# Designing a minibinder for ribosomal protein uL29

The target is uL29, a protein of the bacterial large ribosomal subunit. The binding site is a helical surface where aliphatic and aromatic side chains lie among charged ones.

Target sequence: MSKRQAFLERLRQMGDAELVQELENIYRELFNLRQQKAIGKGVVERSHRIRELRKNVARIKTLLRERELLRIGA

Starting binder, 91 residues: GKEEKAKEFAEIFINLLKEGKAKKAFKAMLKVIKKYSKVKGIAQVLLVEAKFAYLAGDMEETYKIFKKIKKNVDFKKLSKEEIEKLIEEVD

Predicted starting complex, target first:
Amino acid sequence: MSKRQAFLERLRQMGDAELVQELENIYRELFNLRQQKAIGKGVVERSHRIRELRKNVARIKTLLRERELLRIGA
Amino acid sequence: GKEEKAKEFAEIFINLLKEGKAKKAFKAMLKVIKKYSKVKGIAQVLLVEAKFAYLAGDMEETYKIFKKIKKNVDFKKLSKEEIEKLIEEVD
């Protein structure tokens, strides 16, 4: 199992409250990263991290929407 | 209609932000979500997004998200008076 697949499986194991808390943690890291100036190698790593965090935000939002639709749709 | 109600909702909380009462605004909105929302997960995600839009200084995005909360969250019988009462209850 890849690191990405393990992370996605961990998210699926989380309850809604845990997912909301994870999302808040991600947004705080994004906020902090955007305020930092990076030089040299740090610029590339920071850009990659920001992109990775944005993907994780989208995954969490999708998971929460799917759960809400299943609860409402029955 | 629905757009006017969303604007009214959003303006209440935007005014609190403009008055420098951000902690009160976000606490009150969380209380509204928990008390009146049937879809608390989606509403709380939107609230987190609004908080960080506000911290980034993007008041236009914050306003849009507050409208989304009203539009996309089924609030049962929520009047302006009830919102203002909950706001008053927050320190």

None of these binders was made or assayed, so all structures and outcomes are predictions. Each mutant is built on and compared with the template, the best design so far. Mutations always refer to the binder, which meets the target mainly through helix 3.

## 1. Q44H+E49D+K51S

Binder Gln44 rests on target Val20, Glu49 bonds with target Tyr27 and Lys61, and Lys51 pairs with target Glu24. What does Q44H+E49D+K51S do?

Predicted affinity decreases sharply. No reliable binding arrangement emerges; disrupted polar bonds may be responsible, but no single mutation can be blamed.

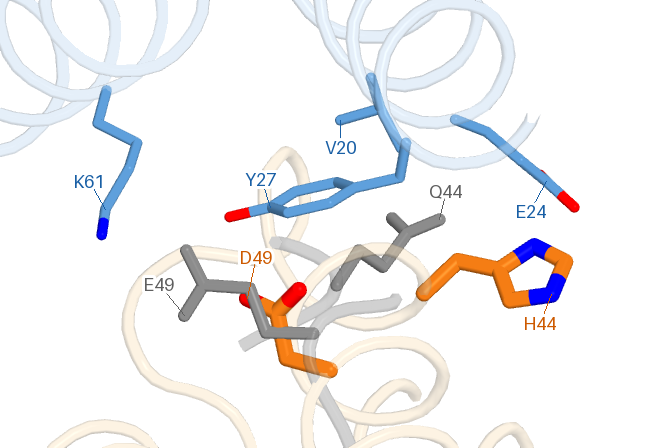
E49D and Q44H laid onto the template's pose near target Val20, Glu24, Tyr27 and Lys61, with old side chains gray, new ones orange and target residues blue. These views use one predicted model apiece and draw its polar contacts as dashes; a bond that most other predictions lack is treated as absent in the text.

## 2. F52L

Binder Phe52 lies against target Glu24, Tyr27, Arg28 and Phe31. How does F52L fare?

It is a far poorer predicted binder and cannot be placed on the target with confidence. Leucine is hydrophobic too, but this patch probably needs a broad aromatic ring.

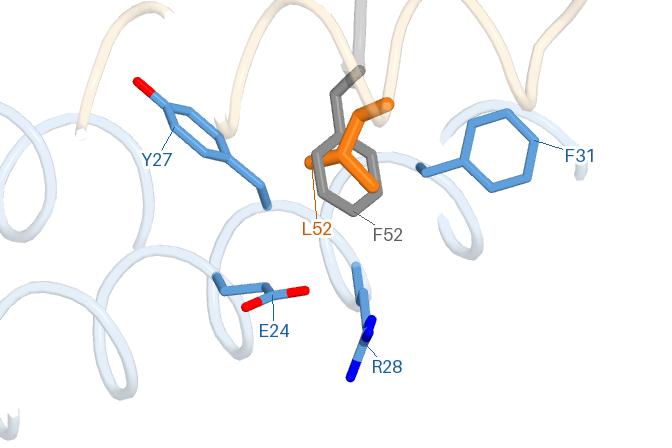
F52L beside target Glu24, Tyr27, Arg28 and Phe31.

## 3. G41L

Early in helix 3, binder Gly41 hydrogen-bonds through its backbone to target Glu68. What follows from G41L?

Predicted affinity increases greatly, and this mutant becomes the template. Leu41 keeps the bond and settles against target Asp16 and Glu68, probably covering surface that glycine left open.

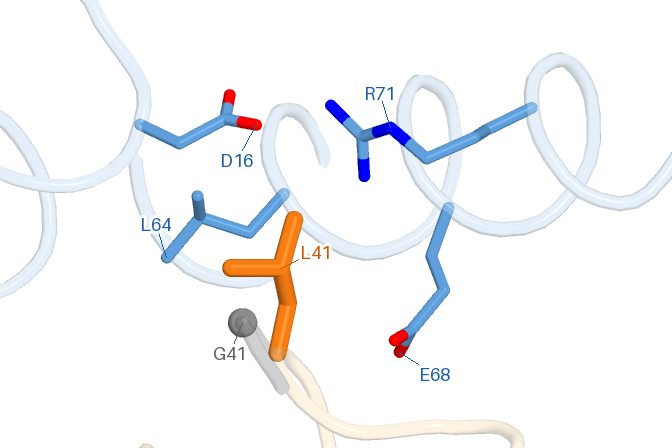
G41L among target Asp16, Leu64, Glu68 and Arg71.

## 4. V39T

Val39, in a binder loop, touches target Glu68. What is the effect of V39T?

Predicted binding is about the same, so the template stays. Threonine has a similar branched shape, which likely explains why the contact survives.

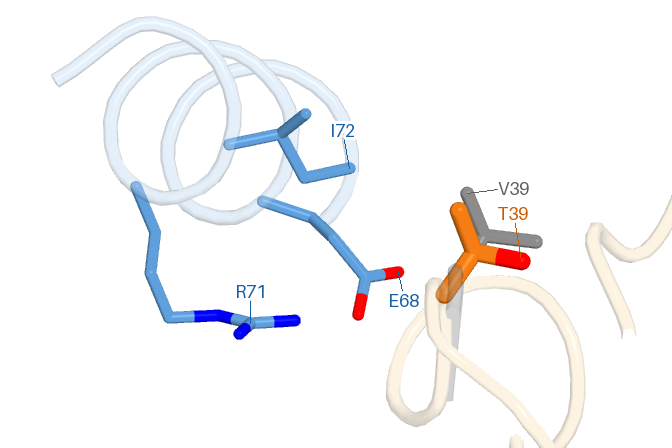
V39T near target Glu68, Arg71 and Ile72.

## 5. E49R

Binder Glu49 hydrogen-bonds to target Tyr27 and forms a salt bridge with target Lys61. What happens when E49R reverses its charge?

The mutation is predicted to weaken binding. Arg49 still leans on Tyr27, but both bonds are gone, and its positive charge probably repels the nearby Lys61.

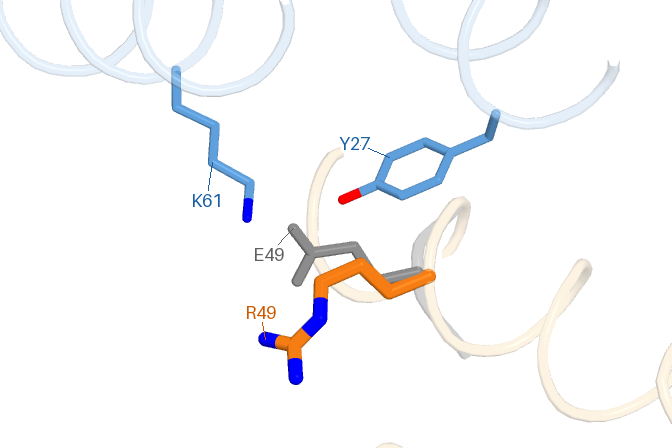
E49R facing target Tyr27 and Lys61.

## 6. L41H+K51R+A56I

Binder Leu41 contacts target Asp16 and Glu68, Lys51 pairs with target Glu24, and Ala56 grazes target Phe31. How does L41H+K51R+A56I compare?

It underperforms badly in silico. His41 trades Glu68 for target Val20, Arg51 has no lasting partner, and Ile56 meets target Phe31 and Arg34. Binder Ile42 also loses its backbone bond to Glu68, and binder Phe52 leaves target Arg28. These losses may outweigh the new contacts, though the mutations cannot be judged separately.

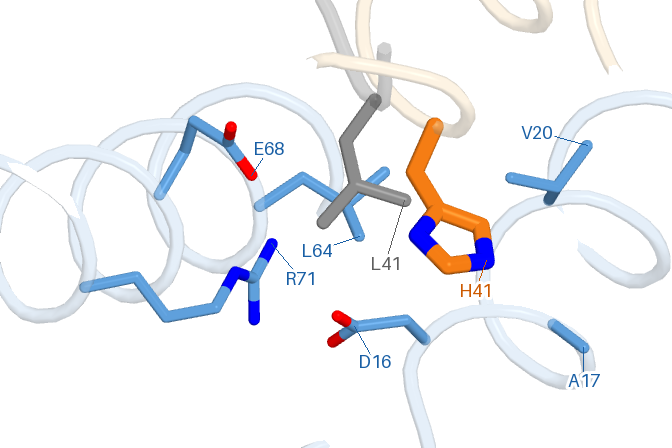
L41H near target Asp16, Val20, Leu64 and Glu68.

## 7. K40P

At the start of helix 3, the backbone of binder Lys40 hydrogen-bonds to target Glu68. What does K40P bring?

The mutant is a better predicted binder and becomes the template. Pro40 loses that bond and only brushes Glu68, so contacts do not explain the gain. Proline often suits the first turn of a helix and may steady it here.

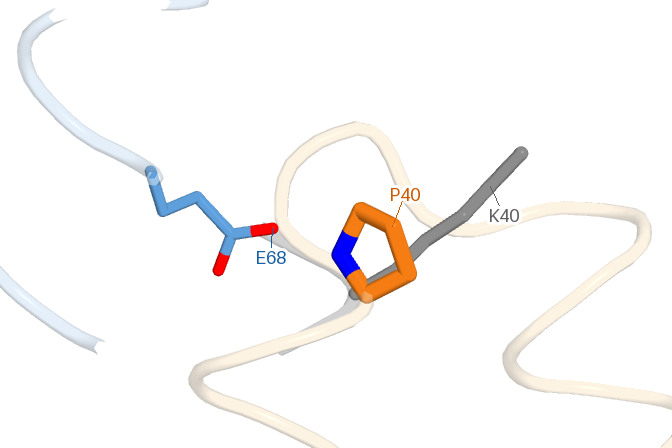
K40P beside target Glu68.

## 8. K51S

Binder Lys51 forms a salt bridge with target Glu24 while sitting near target Arg28. What does K51S do alone?

Predicted affinity hardly moves, and the template keeps lysine. Ser51 makes no persistent contact; removing an attraction and a repulsion together may roughly cancel out.

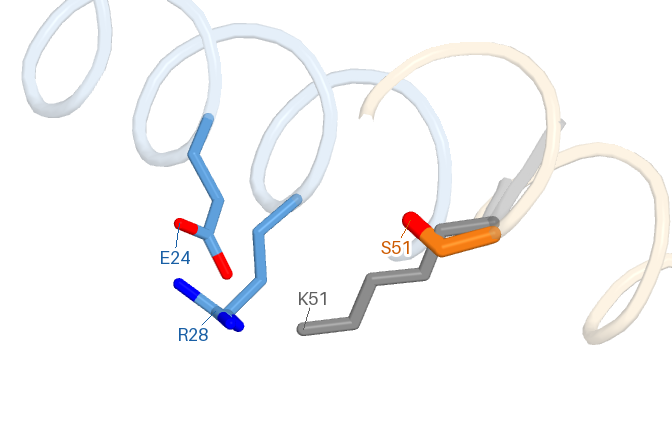
K51S near target Glu24 and Arg28.

## 9. Q44N+F52Y+L55A

Binder Gln44 skims target Val20, Phe52 spans target Glu24, Tyr27, Arg28 and Phe31, and Leu55 also meets Phe31. What results from Q44N+F52Y+L55A?

The combination is predicted to weaken binding severely. Tyr52 gains a hydrogen bond to Arg28 but loses Glu24 and Phe31, while Asn44 and Ala55 keep their partners. Thinner coverage of Phe31 is a plausible cause, though no mutation is isolated.

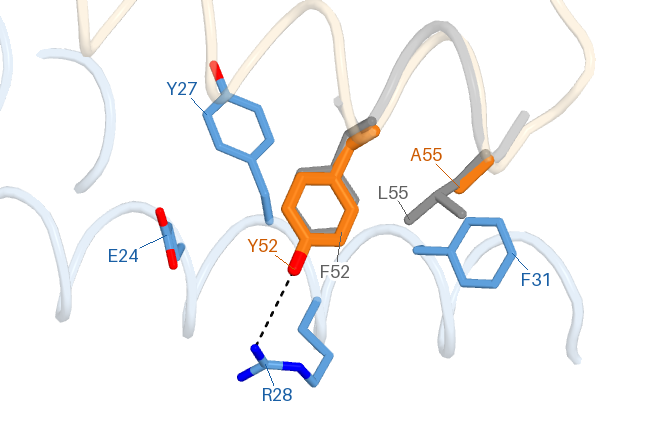
F52Y and L55A against target Glu24, Tyr27, Arg28 and Phe31.

## 10. V45A

Binder Val45 nestles against target Leu23 and Lys61. Where does V45A leave the design?

Predicted affinity decreases. Ala45 scarcely reaches target Leu23 and Leu64, and although binder Leu41 now contacts Leu64, the smaller side chain probably leaves this hydrophobic patch underfilled.

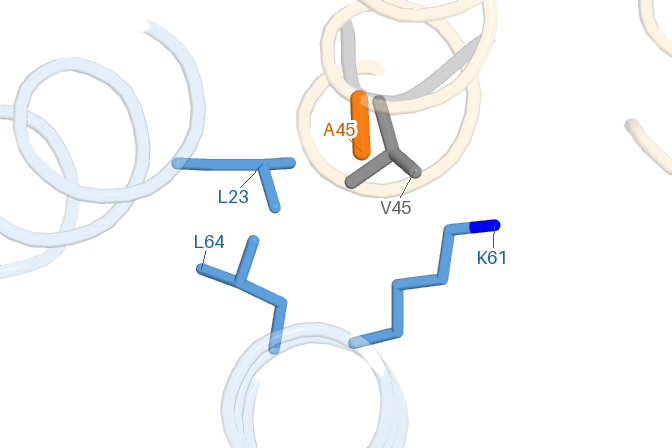
V45A near target Leu23, Lys61 and Leu64.

## 11. V39K+P40N+F52Y

Binder Val39 touches target Glu68 and Ile72, Pro40 brushes Glu68, and Phe52 covers target Glu24, Tyr27, Arg28 and Phe31. How does V39K+P40N+F52Y perform?

It is a poorer predicted binder. Lys39 keeps both contacts, Asn40 restores a backbone bond to Glu68, and Tyr52 loses Glu24. Giving up proline may be the cost, which would agree with K40P, but the other mutations could contribute.

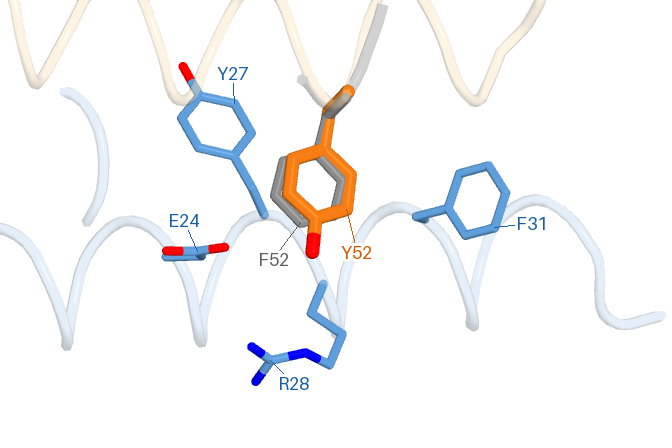
F52Y beside target Glu24, Tyr27, Arg28 and Phe31.

## 12. L41I+V48I+F52Y

Binder Leu41 meets target Asp16 and Glu68, while binder Val48 and Phe52 share target Glu24 and Tyr27. What comes of L41I+V48I+F52Y?

The mutant roughly matches the template in silico and is not adopted. Ile41 adds target Leu64, binder Ile42 picks up target Leu69, Ile48 keeps its partners, and Tyr52 again loses Glu24. Either tyrosine costs little here or the added packing offsets it.

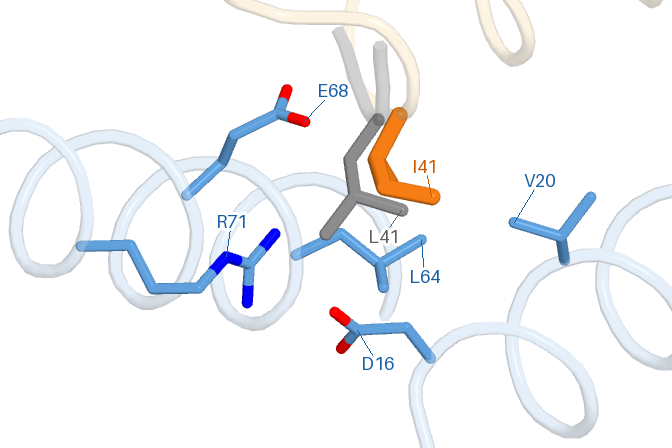
L41I among target Asp16, Val20, Leu64 and Glu68.

## 13. I42L

Binder Ile42 holds target Glu68 through packing and a backbone hydrogen bond. What does I42L change?

Predicted binding stays level, and isoleucine remains. Leu42 keeps both interactions and also reaches target Arg65. The backbone bond, available to either isomer, may matter more than side-chain shape.

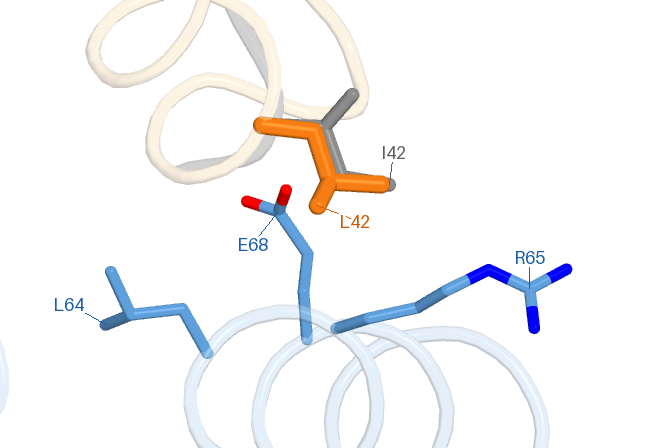
I42L near target Leu64, Arg65 and Glu68.

## 14. K38E+V39A+A56S

In the binder's loop, Lys38 grazes target Ile72 and Val39 contacts target Glu68 and Ile72; binder Ala56 skims target Phe31. How does K38E+V39A+A56S fare?

Predicted affinity changes little, so the template stands. Glu38 makes a backbone bond to target Arg71, Ala39 loses Ile72, Ser56 still skims Phe31, and binder Leu41 gains target Leu64. Small gains and losses may balance.

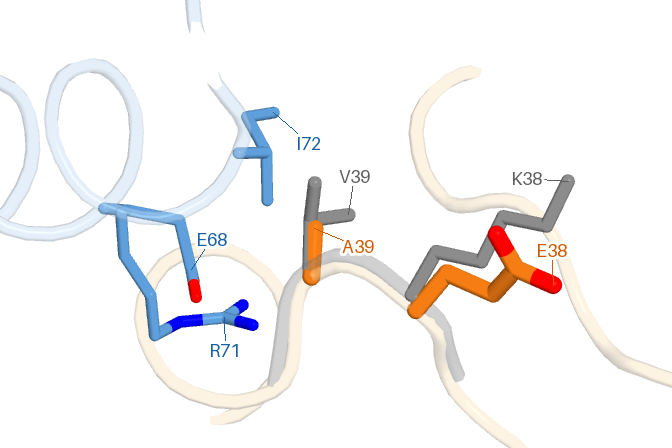
V39A and K38E near target Glu68, Arg71 and Ile72.

## 15. P40V+K51A+F52L

Binder Pro40 brushes target Glu68, Lys51 pairs with target Glu24, and Phe52 covers the patch around target Tyr27 and Phe31. What happens with P40V+K51A+F52L?

This is a far poorer predicted binder. The binder shifts: Val40 loses touch, Ala51 grazes target Leu30, and Leu52 moves onto target Leu30, Leu53, Arg54 and Val57. Binder Glu49 no longer hydrogen-bonds to Tyr27. Given the result of F52L alone, the missing ring is the likeliest cause.

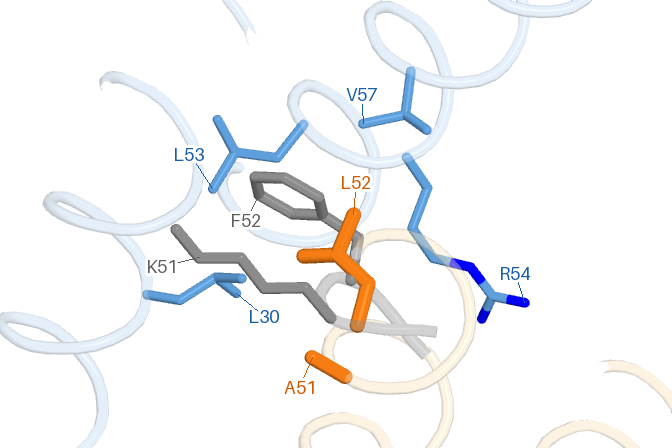
F52L and K51A near target Leu30, Leu53, Arg54 and Val57, with the old binder laid onto the new pose.

## 16. V45I+L46R+E88D

Binder Val45 contacts target Leu23 and Lys61, whereas binder Leu46 and Glu88, the latter in helix 5, have no regular target partner. What does V45I+L46R+E88D do?

It outperforms the template in silico, and all three mutations are carried forward. Ile45 extends to target Leu64, while Arg46 and Asp88 stay off the interface. Binder Leu41 also gains Leu64, Gln44 settles on target Val20, and the Lys38 backbone bonds to target Arg71. Fuller packing at position 45 would fit the V45A result, although V45I is not tried alone.

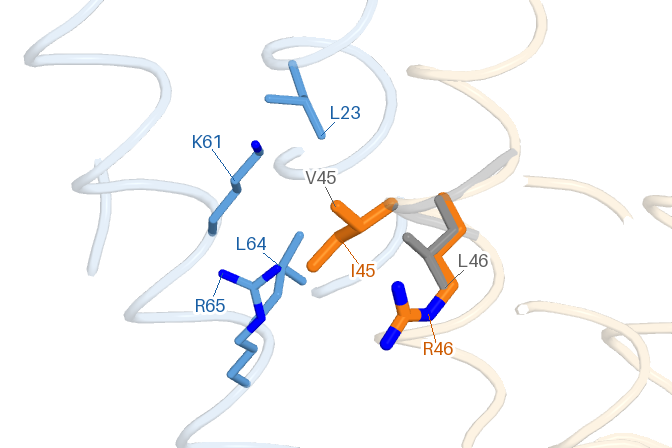
V45I and L46R near target Leu23, Lys61, Leu64 and Arg65.

## 17. K70M

Lys70, in binder helix 4, makes no sustained target contact. What is the effect of K70M?

Predicted binding is essentially unchanged, and the mutation is not kept. Met70 is probably too far from the target to matter.

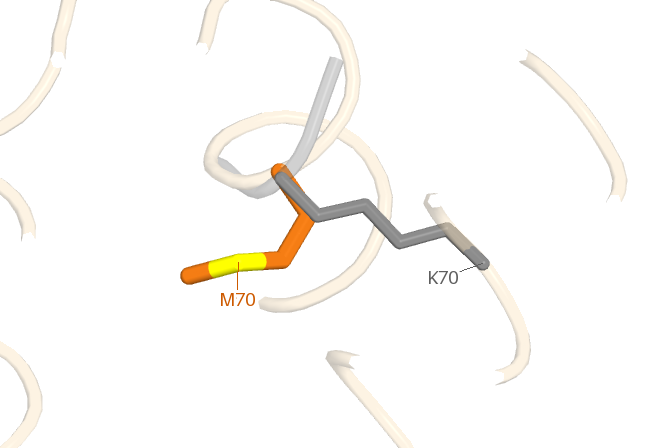
K70M, with no target residue close enough to draw.

## 18. A43G+L47A+K71E

Binder Ala43 and Leu47 in helix 3, and Lys71 in helix 4, all lack lasting target contacts. How does A43G+L47A+K71E compare?

It performs much like the template in silico and does not replace it. The new residues also miss the target, which likely explains the tolerance, though binder Glu49 adds packing against target Lys61.

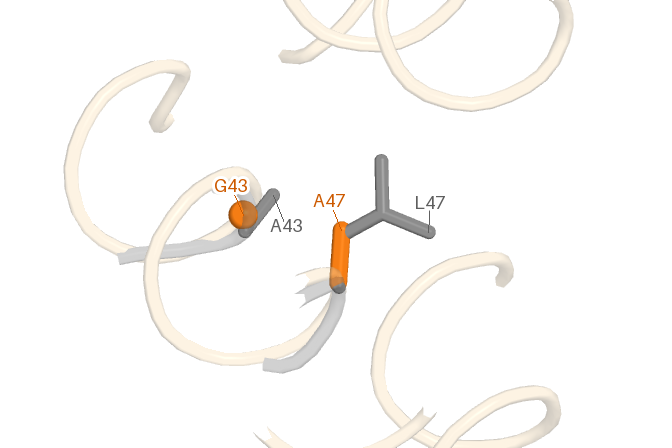
A43G and L47A, with no target residue within drawing range.

## 19. A43G

Binder Ala43 sits in the binding helix without engaging the target. What does A43G do alone?

Predicted affinity holds steady, and alanine stays. Gly43 has no stable contact either; glycine can loosen a helix, but no such cost is apparent here.

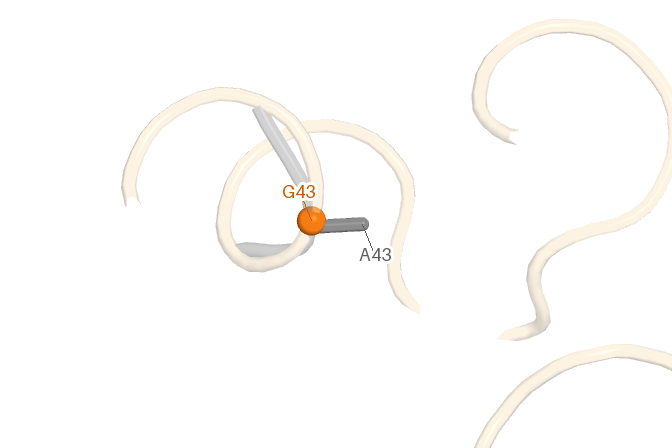
A43G, with no target residue near enough to show.

## The best design and what the target wants

The best design is mutant 16, which carries K40P+G41L+V45I+L46R+E88D relative to the start. It is a far better predicted binder than the starting design, with a confidently modelled interface.

Final sequence: GKEEKAKEFAEIFINLLKEGKAKKAFKAMLKVIKKYSKVPLIAQIRLVEAKFAYLAGDMEETYKIFKKIKKNVDFKKLSKEEIEKLIDEVD

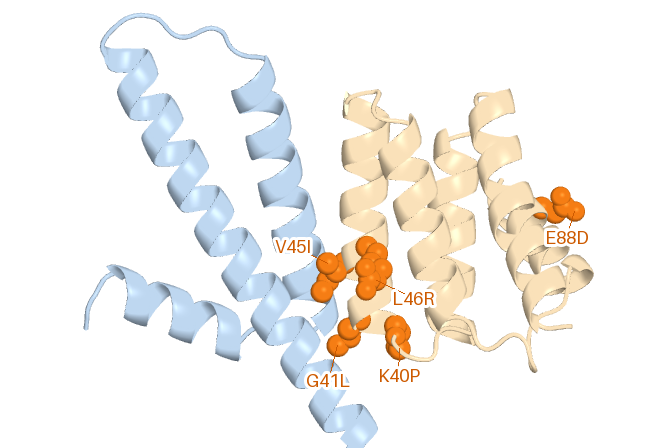
The final complex, with the target pale blue, the binder pale orange and side chains that differ from the start as orange spheres.

The predictions favor a binder helix whose first turn offers backbone hydrogen bonds to target Glu68, with proline at position 40 and bulky aliphatic residues at 41 and 42. Farther along, they favor branched hydrophobic side chains at 45, against target Leu23, Lys61 and Leu64, and at 48, against target Leu23, Glu24 and Tyr27. Glutamate at 49 complements target Tyr27 and Lys61. Phenylalanine at 52 covers target Tyr27 and Phe31, with binder Leu55 alongside.

They disfavor glycine at binder position 41, alanine at 45, a positive charge at 49 and leucine at 52. Tyrosine at 52, seen only in combinations, never comes with a predicted gain. There appears to be more freedom at binder positions 38, 39 and 51, and at 43, 47, 70 and 71, which lie off the interface.